Residue replacements in an antibody Fv modelled against a pectate lyase superfamily protein

The target was a pectate lyase superfamily protein from Virgibacillus salinus.

Target sequence: MVVRFCDSNGNDIHEIETQDIIGIISACKGEAVVFPKGHYTYSNHILSFYSKNDDKMSEELIVYLNKS

Starting Fv, with heavy (HC) and light (LC) chains each numbered sequentially: VH: QVQLLESGGKLVKPGGSLRLSCAASGFLFKYREMIWIRQAPGKGLEWISYISPDSDKIIYADSLMGRFTISRDNAKNSLYLQMNSLRTEDTAVYYCAREGRPSYYRGQPVDYNPHWGQGTLVTVSS VL: DIVMTQSPLSLPVTPGEPASISCRSSQSVVNSNGDTLLEWYLQKPGQSPQLLIYLVSNRKSGVPDRFSGSGSGTDFTLKISRVEAEDAGVYYCMQDKNNRYTFGGGTKVEIK

Co-folded model of the target and the binder:
Amino acid sequence: MVVRFCDSNGNDIHEIETQDIIGIISACKGEAVVFPKGHYTYSNHILSFYSKNDDKMSEELIVYLNKS
Amino acid sequence: QVQLLESGGKLVKPGGSLRLSCAASGFLFKYREMIWIRQAPGKGLEWISYISPDSDKIIYADSLMGRFTISRDNAKNSLYLQMNSLRTEDTAVYYCAREGRPSYYRGQPVDYNPHWGQGTLVTVSS
Amino acid sequence: DIVMTQSPLSLPVTPGEPASISCRSSQSVVNSNGDTLLEWYLQKPGQSPQLLIYLVSNRKSGVPDRFSGSGSGTDFTLKISRVEAEDAGVYYCMQDKNNRYTFGGGTKVEIK
Repeated sequence: MVVRFCDSNGNDIHEIETQDIIGIISACKGEAVVFPKGHYTYSNHILSFYSKNDDKMSEELIVYLNKS
Repeated sequence: QVQLLESGGKLVKPGGSLRLSCAASGFLFKYREMIWIRQAPGKGLEWISYISPDSDKIIYADSLMGRFTISRDNAKNSLYLQMNSLRTEDTAVYYCAREGRPSYYRGQPVDYNPHWGQGTLVTVSS
Repeated sequence: DIVMTQSPLSLPVTPGEPASISCRSSQSVVNSNGDTLLEWYLQKPGQSPQLLIYLVSNRKSGVPDRFSGSGSGTDFTLKISRVEAEDAGVYYCMQDKNNRYTFGGGTKVEIK
């Protein structure tokens, strides 16, 4: 499953592929989520199932972060 | 940082063939729908082709008459356009682009993330 | 294919004045989910097109609130409430119903 990290405006920060969704959410709810260019705190997440034109459905977790 | 970098554009004679490449970085390319668009000098945008993440859905603009083939190599994060039987009207800047996907917060769309490369120029001339 | 008809083709504008661009589709651009698949792009001189508006009326993150999109059925409008010098370029509407993309012919906005 894809995990997509976004800022509070929905801008993409980073994305990963993982089998451990619970582990990723738990880690994000810790003190901070740290990238080379900035420190963030967890705000919210959604599970998204996407299909626009009767395409094969894809699934992703979107994690929203606030810049510290 | 999402990047799409087209390459392979050059001068080709009518009837010739050319393969364009698009190198993707900064995102999980294998999960994203990709498209080719072109723009003739001083003209508008014209869509060429669409390819799904696993290549099981491929669509072409009718105007191409089977002359172009889209493909992808997910292991190399690369998108390709094979162009055959080139004509002078195929002269254009060719863009690869990532189709957008929405993000939602409390049931409302908050963003949508298409991305376009910088383009590569193909010139078809005697 | 769905034909997208844009007007005007050229739009000279004095800085600080409003601008309005029309786009009409030859048929419905609503998908099976009920989403109206209409986007607006700006191509500034020497650059690739950039998304302004998606799903008729939603601004791309970072797009100023002077840009607004509206419409229903087959008639769509992009408005700029107070045009700035950085808004110069060619504006395109686009639809991608059934993964078959079509663009309007473009509207060149020039700052006088």

All structures and binding outcomes were predicted, and none were measured.

The first mutant was HC L28→S + K57→T + R101→F. L28 lay against target V2 and E15–E17, K57 paired with target D55, and R101 contacted target Y50 and S58. The combination was expected to weaken binding. S28 kept only hydrogen bonds to target E15, T57 lost contact, and F101 packed without arginine's hydrogen bond. Any of these losses could have contributed.

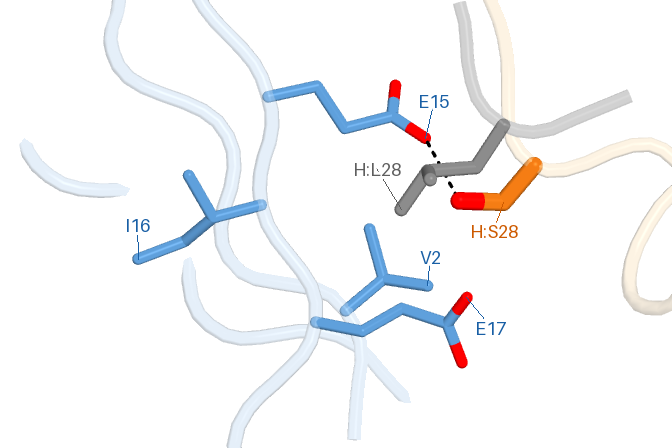
HC L28→S beside target V2 and E15–E17, with the old side chain gray, the new one orange and target residues blue. Throughout, dashed lines are the polar contacts of just the one model drawn; the discussion ignores those that don't recur across predictions.

LC N98→S altered a residue whose backbone hydrogen-bonded to target N53. The predicted consequence for complex formation was negligible. Serine kept the bond, which required no particular side chain.

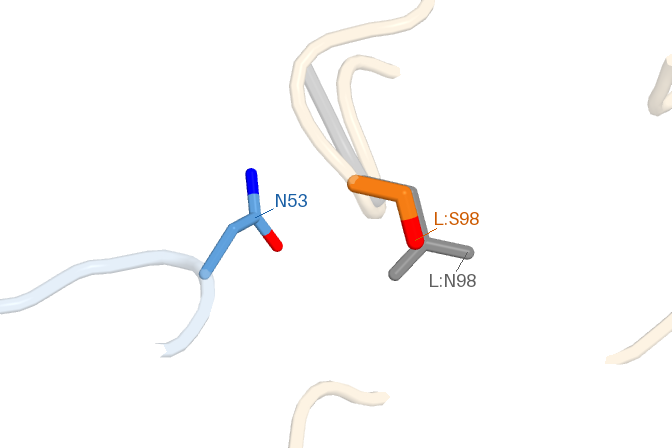
LC N98→S beside target N53.

HC G100→E replaced a CDR-H3 glycine that grazed target Y50 and K52. Modelled binding deteriorated. E100 gained a backbone bond to target K52, but neighbouring residues lost hydrogen bonds to target R4, S58 and Y64. Glycine's small size or flexibility probably helped seat the loop.

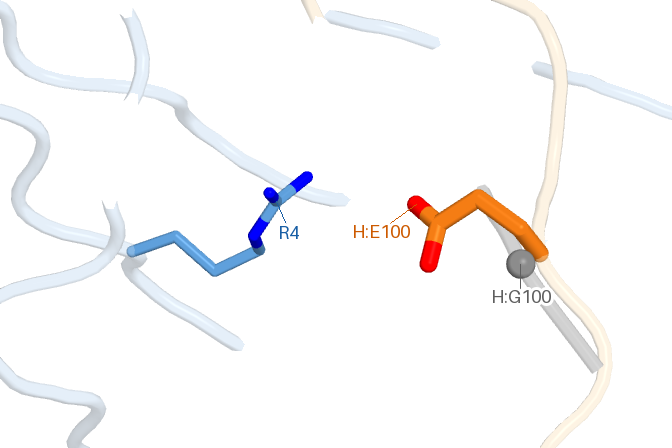
HC G100→E with target R4.

HC N113→S shortened a side chain hydrogen-bonded to target D12. Binding would probably be unaffected. Serine barely reached target D12, and the salt bridge from HC E99 to target K52 disappeared, although new contacts nearby may have compensated.

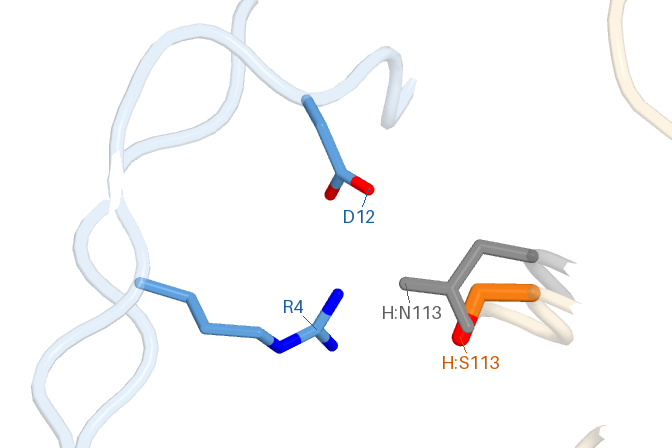
HC N113→S near target R4 and D12.

LC N31→Y replaced a CDR-L1 asparagine bonded to the target K52 backbone. Compared with the baseline, it was predicted to reduce affinity. Tyrosine contacted target K52–D54, but LC S32 and N33 lost their hydrogen bonds, suggesting that the ring disrupted a close polar fit.

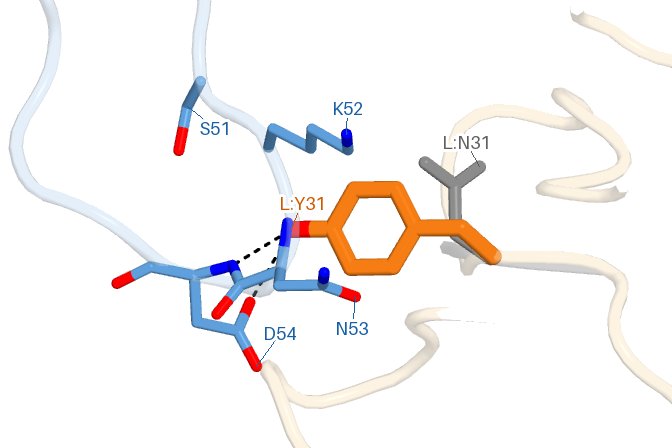
LC N31→Y against target S51–D54.

In HC D56→Q + K57→R + N113→W, the original residues engaged target K56, D55 and D12, respectively. Computed binding went down. Both CDR-H2 salt bridges vanished, W113 spread over target R4, C6, D12 and I62, and the Fv shifted on the target. Lost charge pairing and added bulk were both plausible causes.

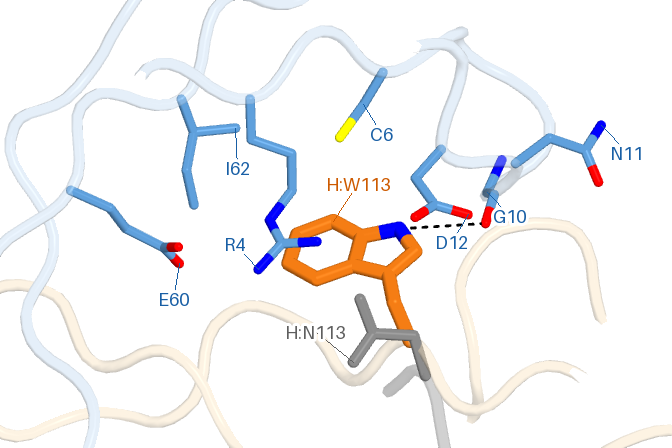
HC N113→W among target R4, C6, G10–D12, E60 and I62.

HC V110→H replaced a CDR-H3 valine in marginal contact with target N9 and Y64. It was expected to improve binding, and the mutant became the baseline. Histidine packed along target S8–G10 and hydrogen-bonded to the S8 and G10 backbone, apparently reaching a loop for which valine was too short.

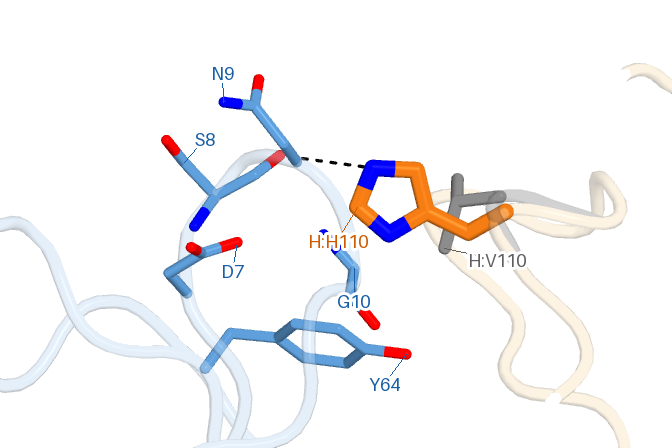
HC V110→H beside target D7–G10 and Y64.

LC N98→H revisited the backbone contact with target N53. The prediction showed essentially no difference in complex formation. As with serine, the bond persisted regardless of the side chain.

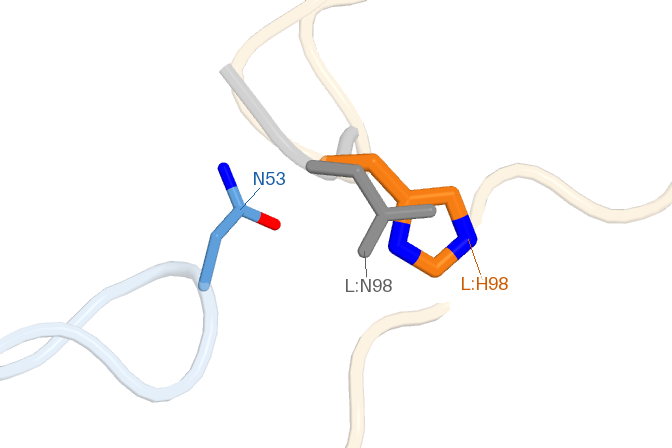
LC N98→H beside target N53.

HC L28→Y + LC D96→N + LC N99→D altered the packing on target V2 and E15–E17, a salt bridge to target K52 and a contact with target N53, respectively. Modelled binding deteriorated sharply. Y28 retained its packing and D99 bonded to target N53, but neutral N96 lost the salt bridge. That loss, or the new acid near target D54 and D55, may have been responsible.

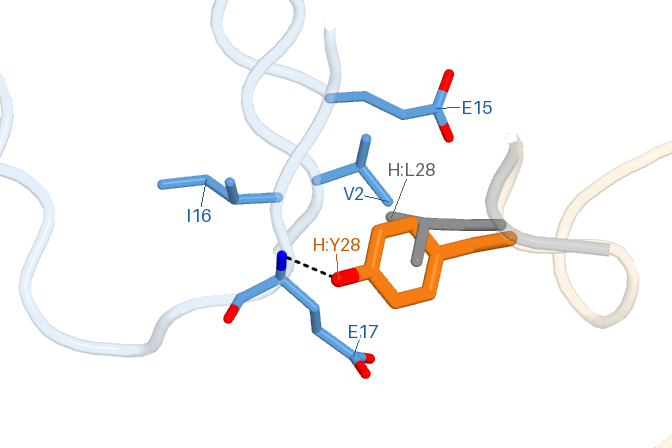
HC L28→Y against target V2 and E15–E17.

HC R101→W + P102→H + Y104→P remodelled CDR-H3. In this baseline R101 contacted target Y50, S58 and E60, P102 touched target R4 and Y50, and the Y104 backbone bonded to target Y64. Binding would probably remain comparable. All three new residues packed on target Y50, and H102 hydrogen-bonded to it, perhaps offsetting the polar contacts given up.

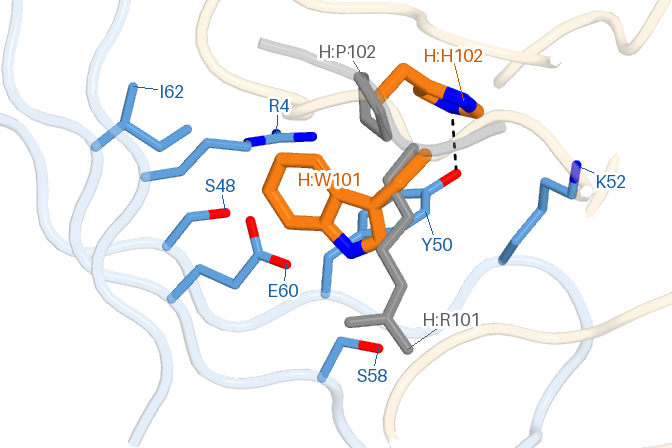
HC R101→W + P102→H near target R4, S48, Y50, K52, S58, E60 and I62.

HC R101→W alone replaced the arginine that packed on target Y50, hydrogen-bonded to S58 and paired with E60. It was predicted to reduce affinity relative to the baseline. Tryptophan covered these residues without the polar bonds, and HC H110 and N113 lost some packing. The large ring may have been tolerable only with the accompanying loop replacements.

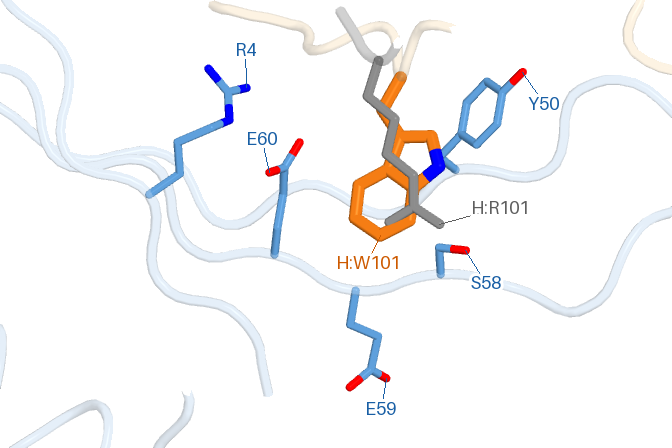
HC R101→W near target R4, Y50 and S58–E60.

In HC Y31→G + D54→L + E99→R, Y31 had engaged target V2 and E17, D54 had paired with target K56, and E99 had lightly touched target K52. Computed binding fell steeply. G31 and L54 made no lasting contact, while R99 paired with target D55 but brought positive charge beside K52. Lost contacts and repulsion could both have contributed.

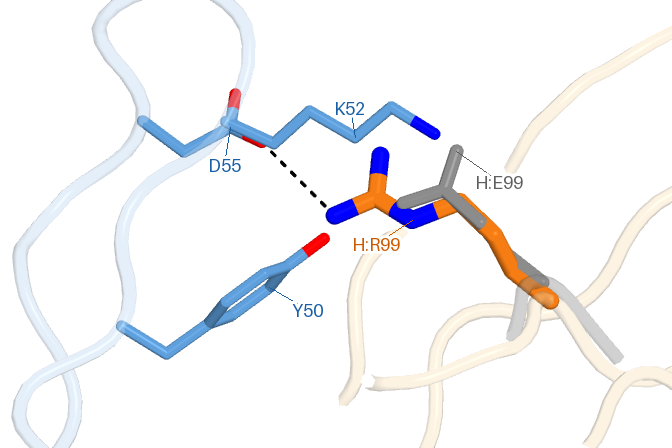
HC E99→R near target Y50, K52 and D55.

HC R101→L + R106→N + D111→N changed the arginine facing target Y50, S58 and E60, an arginine without steady contact, and an aspartate resting on target G10. The mutant was expected to improve binding and became the baseline. L101 kept the packing without the polar bonds, N106 remained unengaged, and N111 bonded to the target G10 backbone. An amide can donate such a bond whereas a carboxylate cannot, but no replacement was isolated.

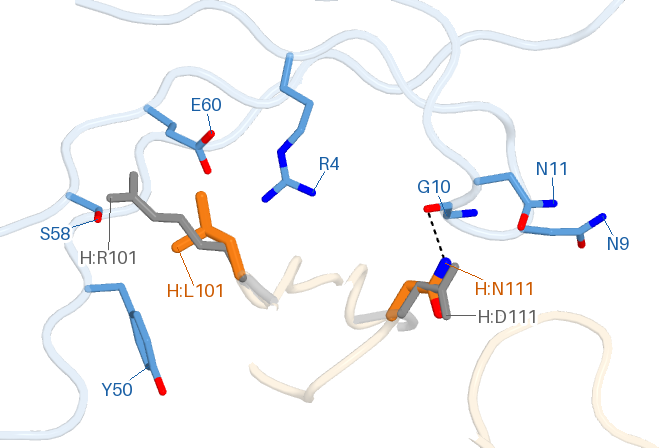
HC R101→L + D111→N with target R4, N9–N11, Y50, S58 and E60.

HC Q108→R + HC H110→L + LC N98→H came next. Q108 had no steady contact, H110 bonded to target S8 and G10 and packed on N9 and Y64, and N98 bonded to target N53. The predicted result was a gain in binding, and the mutant was carried forward. R108 stayed unengaged, H98 kept its bond, L110 packed on target N9, G10 and Y64, and HC N111 gained a bond to target N11. H98 alone had been neutral, pointing to the HC replacements; filling the space at 110 may have mattered more than hydrogen bonding.

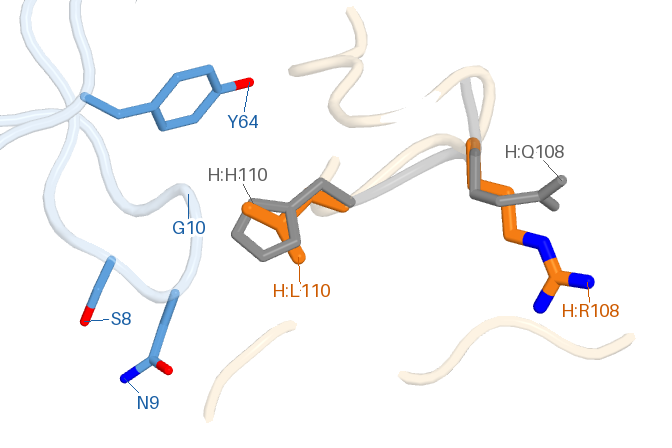
HC H110→L + Q108→R with target S8–G10 and Y64.

LC N99→Y enlarged a CDR-L3 residue that now packed on target N53 and hydrogen-bonded to D55. Modelled binding deteriorated severely. Tyrosine retained both partners, but LC D96 lost its backbone bond to target N53. Crowding was possible, although the contacts did not explain so large an effect.

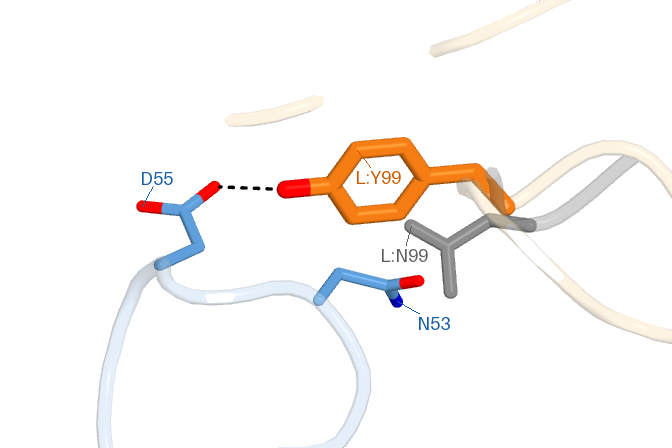
LC N99→Y beside target N53 and D55.

HC L101→W replaced the leucine resting on target Y50. Binding would probably be compromised. Tryptophan also reached target S58 and E60, yet again more contact did not help, possibly because the ring suited the otherwise unaltered loop poorly.

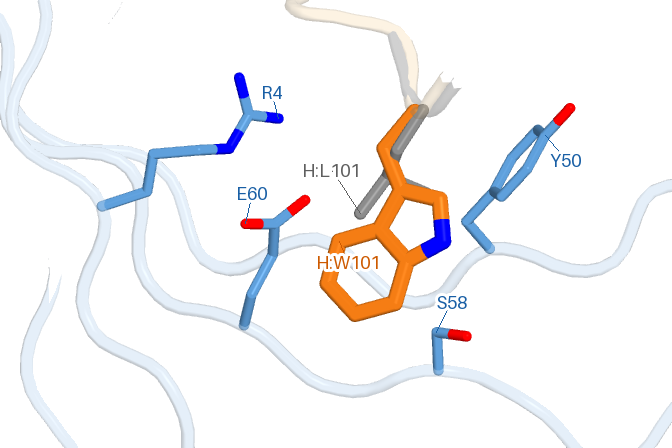
HC L101→W near target R4, Y50, S58 and E60.

HC Y50→W replaced a CDR-H2 tyrosine that scarcely reached target D55. It was predicted to preserve the baseline's affinity. Tryptophan packed on target D55, but an aromatic face probably offered little to a carboxylate.

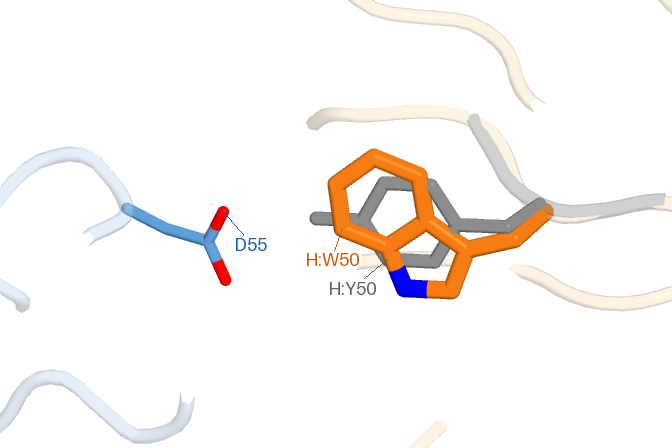
HC Y50→W beside target D55.

In HC Y31→N + E33→D + E99→Q, Y31 had engaged target V2 and E17, E33 had sat near the like-charged target D55, and E99 had paired with target K52. Computed binding dropped markedly. N31 and Q99 barely reached their partners, and D33 left the charge conflict unresolved. Both mutants replacing Y31 and E99 fared much worse, but E99's salt bridge had earlier lapsed without penalty, making Y31 the likelier, though unproven, cause.

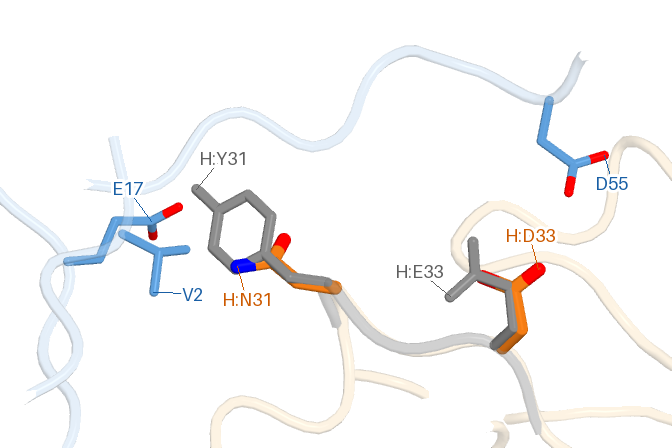
HC Y31→N + E33→D with target V2, E17 and D55.

The best design carried HC R101→L + R106→N + Q108→R + V110→L + D111→N and LC N98→H. It was predicted to bind far better than the starting Fv, with a confidently modelled interface.

Final sequence: VH: QVQLLESGGKLVKPGGSLRLSCAASGFLFKYREMIWIRQAPGKGLEWISYISPDSDKIIYADSLMGRFTISRDNAKNSLYLQMNSLRTEDTAVYYCAREGLPSYYNGRPLNYNPHWGQGTLVTVSS VL: DIVMTQSPLSLPVTPGEPASISCRSSQSVVNSNGDTLLEWYLQKPGQSPQLLIYLVSNRKSGVPDRFSGSGSGTDFTLKISRVEAEDAGVYYCMQDKHNRYTFGGGTKVEIK

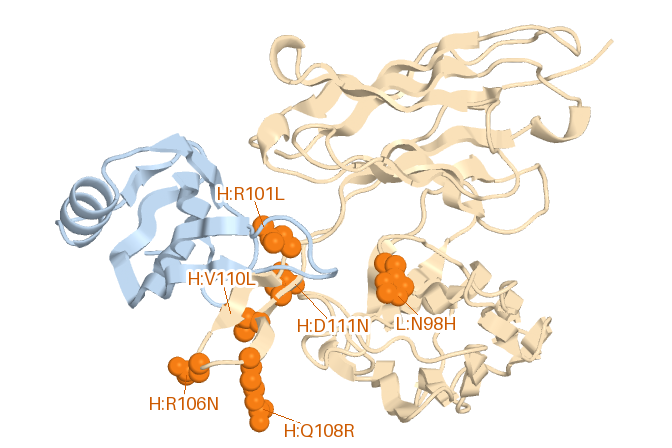
The final complex, with the target pale blue, the Fv pale orange and side chains differing from the start as orange spheres.

Overall, the predictions favored a side chain longer than valine at HC 110, against the target S8–G10 loop, where histidine helped by itself. The best combinations placed leucine there, a hydrogen-bond donor at HC 111, and leucine at HC 101 over target Y50, with glycine kept at HC 100. Along the target S51–K56 loop they favored compact polar residues at LC 31 and 99. They were also consistent with keeping HC L28 and Y31 against target V2 and E17, and complementary charges: LC D96 and HC E99 for target K52, HC K57 for D55, and HC D54 for K56. That evidence came only from combined replacements.

LC 98 tolerated varied side chains, HC 113 accepted serine, and HC 50 accepted tryptophan. The predictions disfavored tyrosine at LC 31 or 99, glutamate at HC 100, and tryptophan introduced alone at HC 101. Extra contact from a large ring often brought no predicted benefit, particularly when neighbouring hydrogen bonds were lost.